Tuning a minibinder against ribosome-binding factor A

The target is ribosome-binding factor A from Verrucomicrobiota: MSNRKIRVGELVRREISDILHTRFKSAAVLITITGVDVSPDNQNALIFYSVIETKEYKRRDAQRFFEKNKSMFRRELGKRIILKYLPALTFAFDEKNEAATRVNELIDELDIPEGDVSTSEDTENRDENP

The starting binder is a helical miniprotein of 74 residues: SPSSRDEAIARVIYEYGKNLIRALTENISREFLEEYESILEKLLRYVEENNLDEEVKEILEQALSIVRKKLAAQ

Here is the predicted structure of the unmutated complex.
């Protein structure tokens, strides 16, 4: 029993992620559930998410999506797991997920426009010493 | 650690690939398909350049194949 709260959190993460991606497929494809913290009294679950941001979908769109659908997520969670006490759900952007941040940076790396390749600095071996 | 960070990045990429394959069972507009193709190509390049887990490469290749087939059919 030593990891009961960790196990409950992971179960909630898995079930919320599945609800998200089976009910909302393409509308939620850019959202990832990254973690869940369950309060010591099991009355609250803080659900963390990250977003791959594109021109069409930003962090604020995910925030609005979760605010509009919060009660549906709690209701569906209750159908999928048998808990003595079904926690209230709060969704929060994962500000500290460096991996998700790095993925967004990879996607946002500047593609050189067709007519502008000359802006590169060709000084390789710049290994720098700050 | 760098290897721990690489594993976390690979996990995010892998989950995106899985979610996209599921989403591709639906009809998706050409505009979104083109965006997905661009993202997948960038992620595949990163996965290959950094020798991330083969499982991650495979799921991205699968997703990209489906996206390209759908684009060709439109």
């Amino acid at each position: 029993m030593s990891n009961r709260k960790i196990r409950v959190g992971e179960l909630v993460r898995r079930e919320i992620s599945d609800i998200l991606h089976t009910r909302f497929k393409s509308a939620a494809v850019l959202i990832t559930i990254t973690g869940v913290d369950v309060s010591p009294d099991n009355q609250n679950a803080l659900i963390f998410y990250s977003v791959i941001e594109t021109k069409e979908y930003k962090r604020r769109d995910a925030q609005r999506f979760f605010e509009k659908n919060k009660s549906m997520f709690r209701r569906e969670l209750g159908k999928r797991i048998i808990l003595k006490y079904l926690p209230a759900l709060t969704f929060a952007f994962d500000e500290k997920n460096e991996a998700a941040t790095r993925v967004n940076e990879l996607i946002d790396e500047l593609d050189i426009p067709e007519g502008d390749v000359s802006t590169s600095e060709d000084t390789e071996n710049r290994d720098e010493n700050p | 650690s760098p290897s721990s960070r690489d594993e976390a990045i690979a996990r995010v990429i892998y989950e995106y690939g899985k979610n996209l394959i599921r989403a591709l069972t639906e009809n998706i507009s050409r505009e979104f398909l083109e965006e997905y193709e661009s993202i997948l190509e960038k992620l595949l390049r990163y996965v290959e350049e950094n020798n991330l887990d083969e499982e991650v490469k495979e799921i991205l290749e699968q997703a990209l194949s489906i996206v390209r087939k759908k684009l060709a059919a439109q």

The site on the target combines a hydrophobic loop surface (V29, L30, I52) with a helical face running from A99 to I107. Polar target residues, including H21, K25 and S26, complete it. The binder meets this site with its first two helices and the loop between them.

Every structure and binding outcome here is computed, and none is measured. Each mutant is made from and compared with the incumbent, the best design so far, and its replacements carry forward only if it becomes the new incumbent.

Is the I9W, E26Y, K42H mutant expected to bind the target worse?

Prediction: Yes, far worse. In the starting binder, I9 rests on target A99 and R102, E26 hydrogen-bonds to target S26, and K42 bonds to the backbone of target I107 and pairs with D111. The mutant has no reliable bound pose. Tryptophan may be too bulky, or histidine too short and weakly charged, but no single replacement can be blamed.

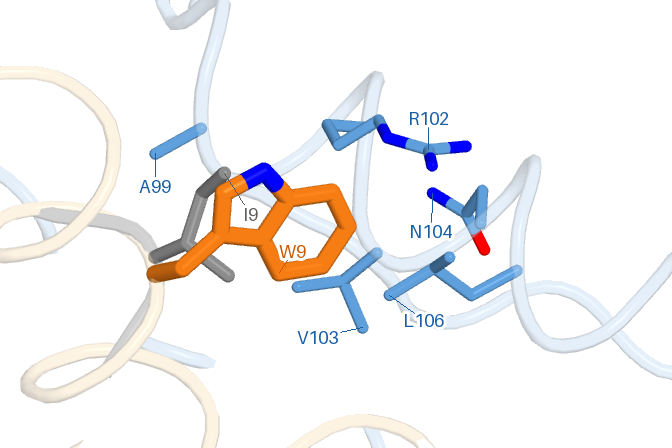
I9W overlaid on the earlier pose, with the old side chain gray, the new one orange and target residues including A99 and R102 blue. These views use one predicted model apiece and draw its polar contacts as dashes; the text counts only contacts that most of the models share.

Could Y16M, N19V and E35L weaken the modelled interaction?

Prediction: Yes, they likely weaken it greatly. Binder Y16 lies against target L30 and I52, while N19 and E35 hydrogen-bond to target H21 and T54, respectively. Valine and leucine side chains cannot make those bonds, which may be part of why no dependable complex emerges.

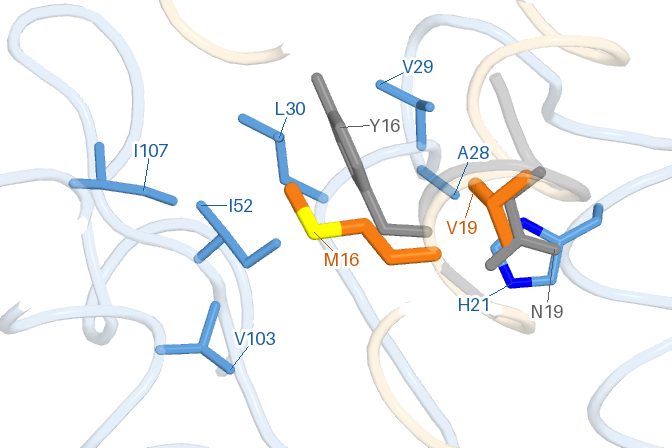
Y16M and N19V overlaid on the earlier pose, near target H21, L30 and I52.

Imagine a binder that differs from the incumbent only by A23Q and Y46W. How would its predicted affinity compare?

Prediction: Much lower. The binder's small A23 nestles against target K25, S26 and V29, and Y46 leans on target L106. Both replacements add bulk, so crowding is plausible, though the mutant's placement is too uncertain to show it.

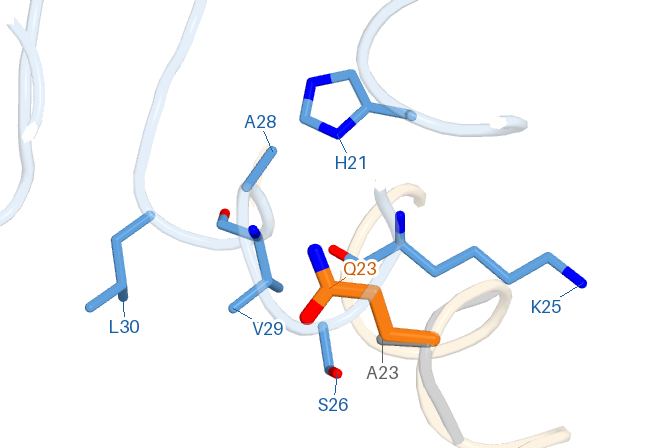
A23Q overlaid on the earlier pose, beside target K25, S26 and V29.

Do Y36L and E37R help or harm predicted binding?

Prediction: They help, and this mutant becomes the incumbent. On the binder's second helix, Y36 touches target V29, whereas L36 reaches both V29 and L30. Position 37 has no lasting contact either way. Binder Y16 shifts from target L30 toward T32, S50 and V103, and the hydrogen bonds to target H21 and S26 disappear. Leucine may fit the hydrophobic loop better, but its effect cannot be separated from that of E37R.

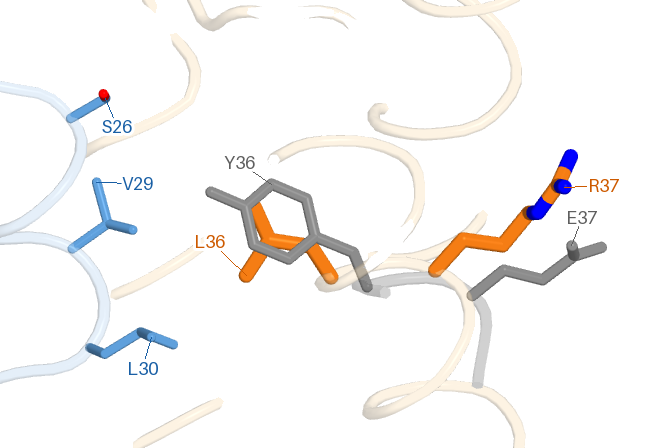
Y36L and E37R with target S26, V29 and L30.

Is the Y16V, E26W, I39F mutant predicted to bind worse?

Prediction: Yes, much worse. Binder Y16 now touches target T32, I52 and V103 and hydrogen-bonds to S50, I39 sits against target I52 and I107, and E26 only grazes the target. No trustworthy pose remains. Valine may reach too little of this surface, or phenylalanine may crowd it.

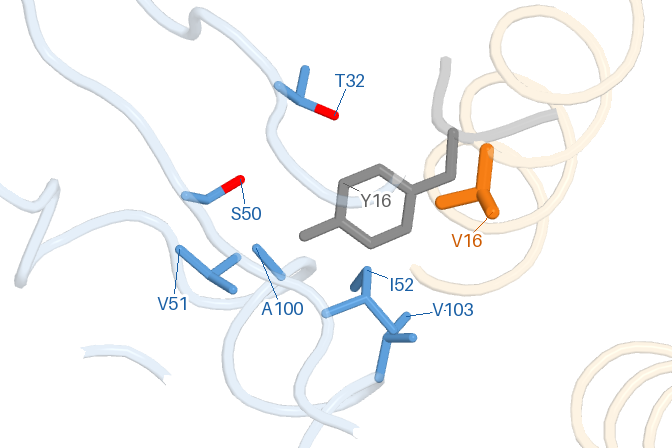
Y16V among target T32, S50, I52 and V103.

Could V12I, N19F and L20K weaken the computed interaction?

Prediction: Yes, severely. Binder V12 fits against target A99, A100 and V103, N19 hydrogen-bonds to target T32, and L20 covers target V29. The mutant cannot be placed with confidence. Putting a charge against V29 is one plausible cost, alongside extra bulk at the other positions.

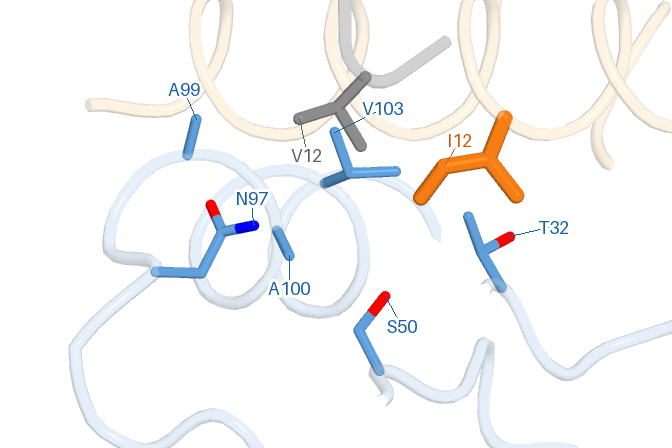
V12I overlaid on the earlier pose, near target A99, A100 and V103.

Suppose the incumbent takes on E26M, N27Q and I39M. How would its expected affinity compare?

Prediction: Far lower. In the binder's loop, position 26 still only brushes the target and position 27 still makes no lasting contact. M39 meets target I52 and I107, just as I39 does. These contacts do not explain the drop.

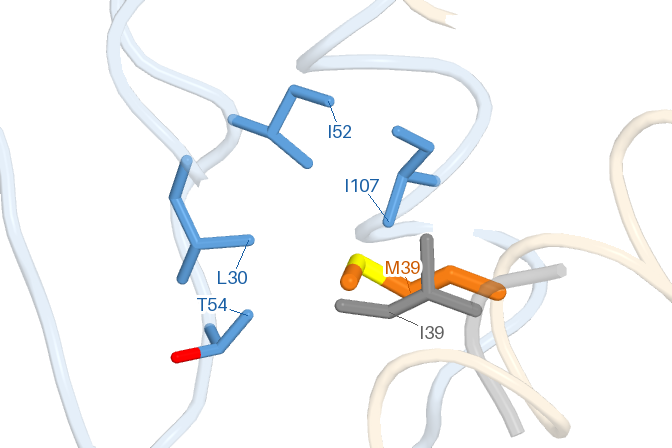
I39M with target L30, I52, T54 and I107.

Do T25D, I28M and R45M help or harm modelled binding?

Prediction: They help, and all three carry forward. Binder T25 and I28 have no stable target partners, but D25 meets target S26, and M28 reaches S26 and V29. On the second helix, M45 settles against target L110, which R45 only skims. Binder Y16 also regains target L30, while L36 loses target V29. Wider coverage at the edges of the site may explain the gain, which belongs to the set.

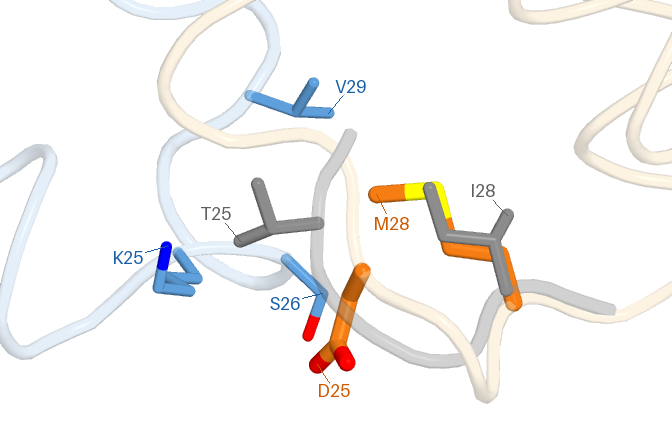
T25D and I28M near target K25, S26 and V29, with the old binder overlaid on the new pose.

Is the I13V, L24K mutant expected to bind worse?

Prediction: Yes, worse. Shortening binder I13 leaves only a glancing contact with target V103, and K24 loses the light touch that L24 has on target V29. Binder A23 and M28 also lose V29. Thinner hydrophobic coverage is a reasonable explanation, despite new contacts from binder N19 and E26.

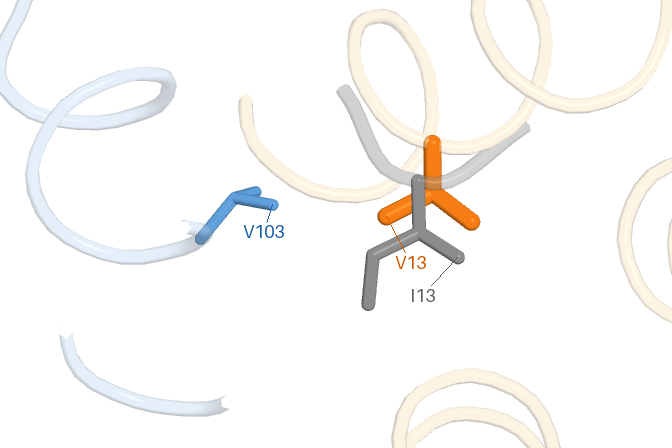
I13V beside target V103.

Could R5M and V12A weaken the predicted interaction?

Prediction: Unlikely; it should stay similar, so the incumbent remains. Binder A12 only grazes target A99 and V103, where V12 sits snugly. Meanwhile, R5M removes a positive charge near target R102 and adds contact with A99. A loss and a gain may be cancelling.

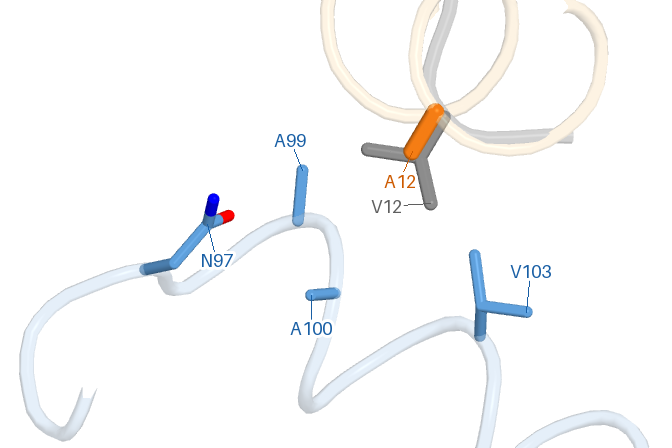
V12A facing target A99, A100 and V103.

Picture the incumbent with only Y16L and L40F changed. How would its modelled affinity compare?

Prediction: Higher, making this the new incumbent. Binder L16 keeps target L30 and I52 but gives up the tyrosine's other contacts, including hydrogen bonds to target S50 and the backbone of V51 and I52. F40 lightly touches target L30, where L40 has no regular contact. Binder N19 switches its hydrogen bond from target T32 to H21, R22 bonds to target T22, and A23 meets target S26. The pair may let the first helix seat more comfortably, outweighing the lost bonds.

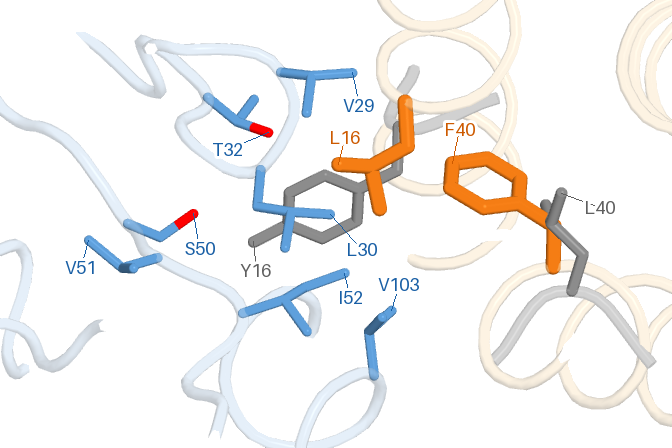
Y16L and L40F with target L30, T32, S50 and I52.

Do L20T and M45R help or harm expected binding?

Prediction: They harm it greatly. The smaller, more polar T20 scarcely reaches target V29, which L20 covers, and R45 loses the contact M45 has with target L110. Binder L36 and I39 also let go of target L30 and I52, respectively. This mutant alone cannot tell us which replacement matters more.

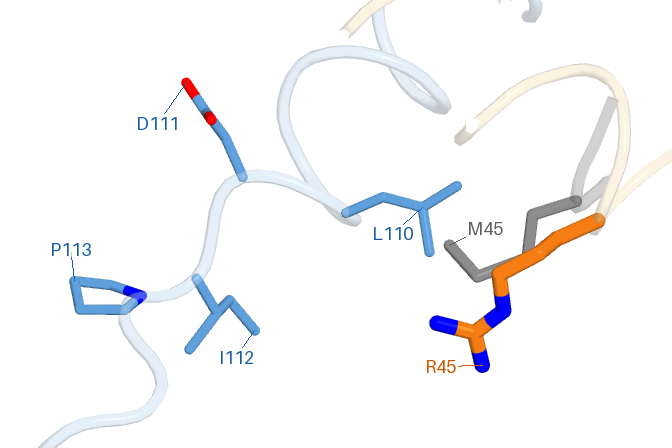
M45R near target L110, D111 and I112.

Is the A23Q, K42G mutant predicted to bind worse?

Prediction: Yes, far worse. Binder Q23 trades alanine's close fit against target K25, S26 and V29 for a hydrogen bond to the K25 backbone. K42 lies along target I107, L110 and I112 and bonds to the backbone of I107 and L110; glycine retains only a faint touch on L110 and may also loosen the helix. Either replacement could be costly.

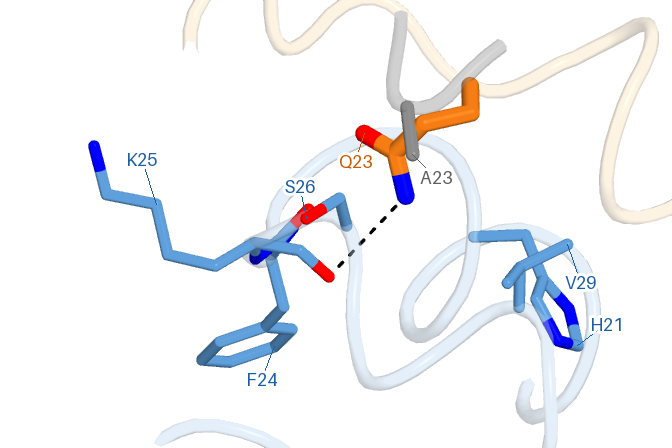
A23Q beside target K25, S26 and V29.

Could L20K and Y46F weaken the modelled interaction?

Prediction: Yes, by a large margin. Binder L20 rests on target V29 and Y46 on target L106, but the mutant finds no convincing pose. Phenylalanine preserves the aromatic ring, so suspicion falls more on the charged lysine facing a hydrophobic loop.

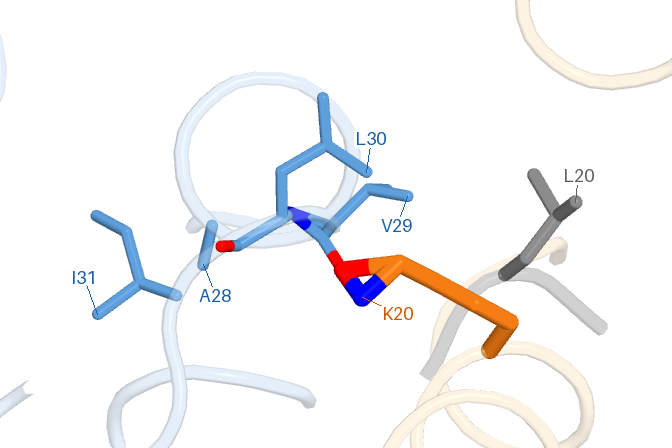
L20K with target A28, V29, L30 and I31.

Imagine changing only M45R and E58Q. How would the predicted affinity compare?

Prediction: Roughly unchanged, and the incumbent stays. Binder R45 merely brushes target L110, while position 58, on the third helix, has no lasting target contact before or after. Methionine's closer fit against L110 appears dispensable.

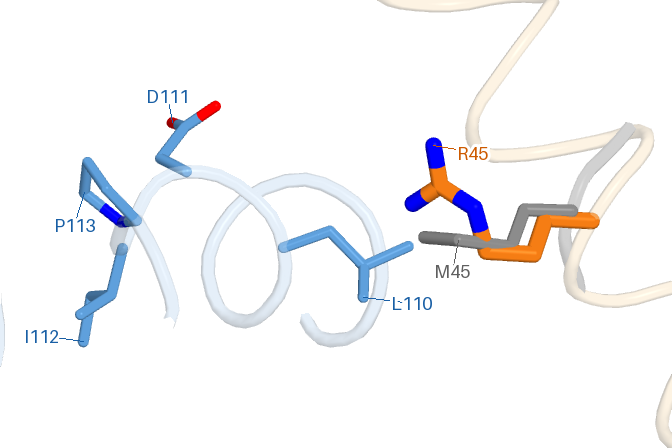
M45R beside target L110 through P113.

Do I9Q, F32Q and L43Y help or harm computed binding?

Prediction: They harm it. Binder Q9 keeps target A99 and R102 and adds V103. Y43 extends beyond leucine's partner, target I107, to I52, V103 and L106, with a hydrogen bond to the V103 backbone. However, Q32 loses target V29, and M45 loses target L110. The added contacts may not repay the cost of putting polar groups on hydrophobic surfaces.

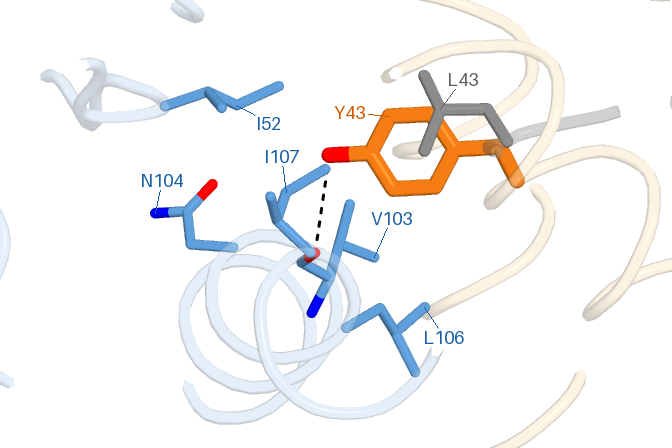
L43Y among target I52, V103, L106 and I107.

Is the G17A, M45R, D53K mutant expected to bind worse?

Prediction: No, about equally, and it is not kept. Binder positions 17 and 53 make no persistent target contact in either form. R45 again loosens the contact with target L110, with little apparent consequence.

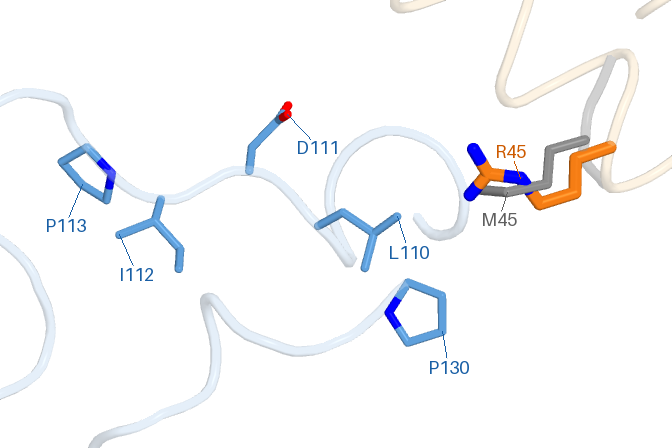
M45R with target L110 through P113, and P130.

Could E7I and M45R weaken the predicted interaction?

Prediction: Unlikely; it should stay similar, leaving the incumbent in place. Binder position 7 has no stable target partner either way, and R45 loses target L110. This repeated tolerance of M45R suggests that L20T is the main liability in their earlier pairing.

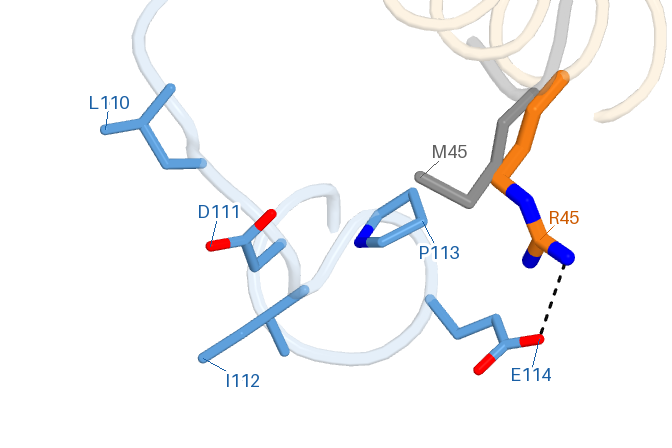
M45R alongside target L110 through E114.

The best design overall carries Y16L, T25D, I28M, Y36L, E37R, L40F and R45M. It is predicted to bind far better than the starting binder, with a confidently modelled interface.

Its sequence is: SPSSRDEAIARVIYELGKNLIRALDENMSREFLEELRSIFEKLLMYVEENNLDEEVKEILEQALSIVRKKLAAQ

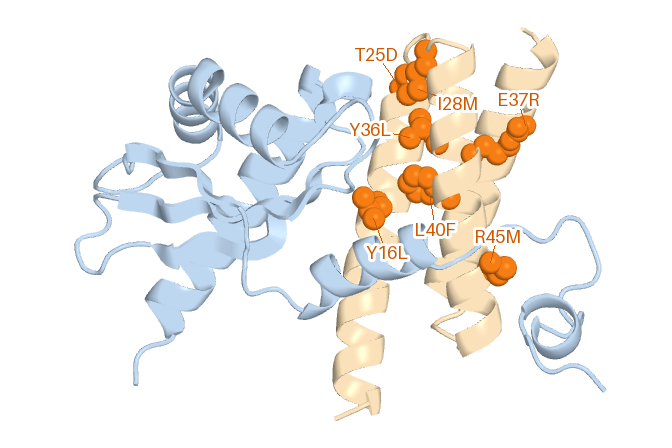
The whole final complex, with the target pale blue, the binder pale orange and the side chains that differ from the start as orange spheres.

For this target, the predictions favor hydrophobic coverage of V29, L30 and I52, supplied by binder L16, L20, F32, L36 and I39. Leucine replaces tyrosine at both 16 and 36 in favored mutants, though always alongside another replacement. The target helix from A99 to I107 likewise takes largely nonpolar partners: binder I9, V12, I13, I39, L43 and Y46.

Around that core, the predictions favor a small A23 and polar side chains with specific partners. Binder N19 hydrogen-bonds to target H21, R22 pairs with target D18 and bonds to T22, D25 pairs with target K25, and E26 bonds to target S26. The long K42 reaches the backbone of target I107 and L110. Binder position 45 accepts either methionine or arginine.

The predictions argue against a polar or charged residue at binder position 20, glutamine at 23, and giving up N19, I39 or K42. Hydrophobic character alone is no guarantee, since mutants with methionine or valine at 16, or methionine or phenylalanine at 39, fare far worse. All these warnings come from combined replacements, so each remains an inference about the individual position.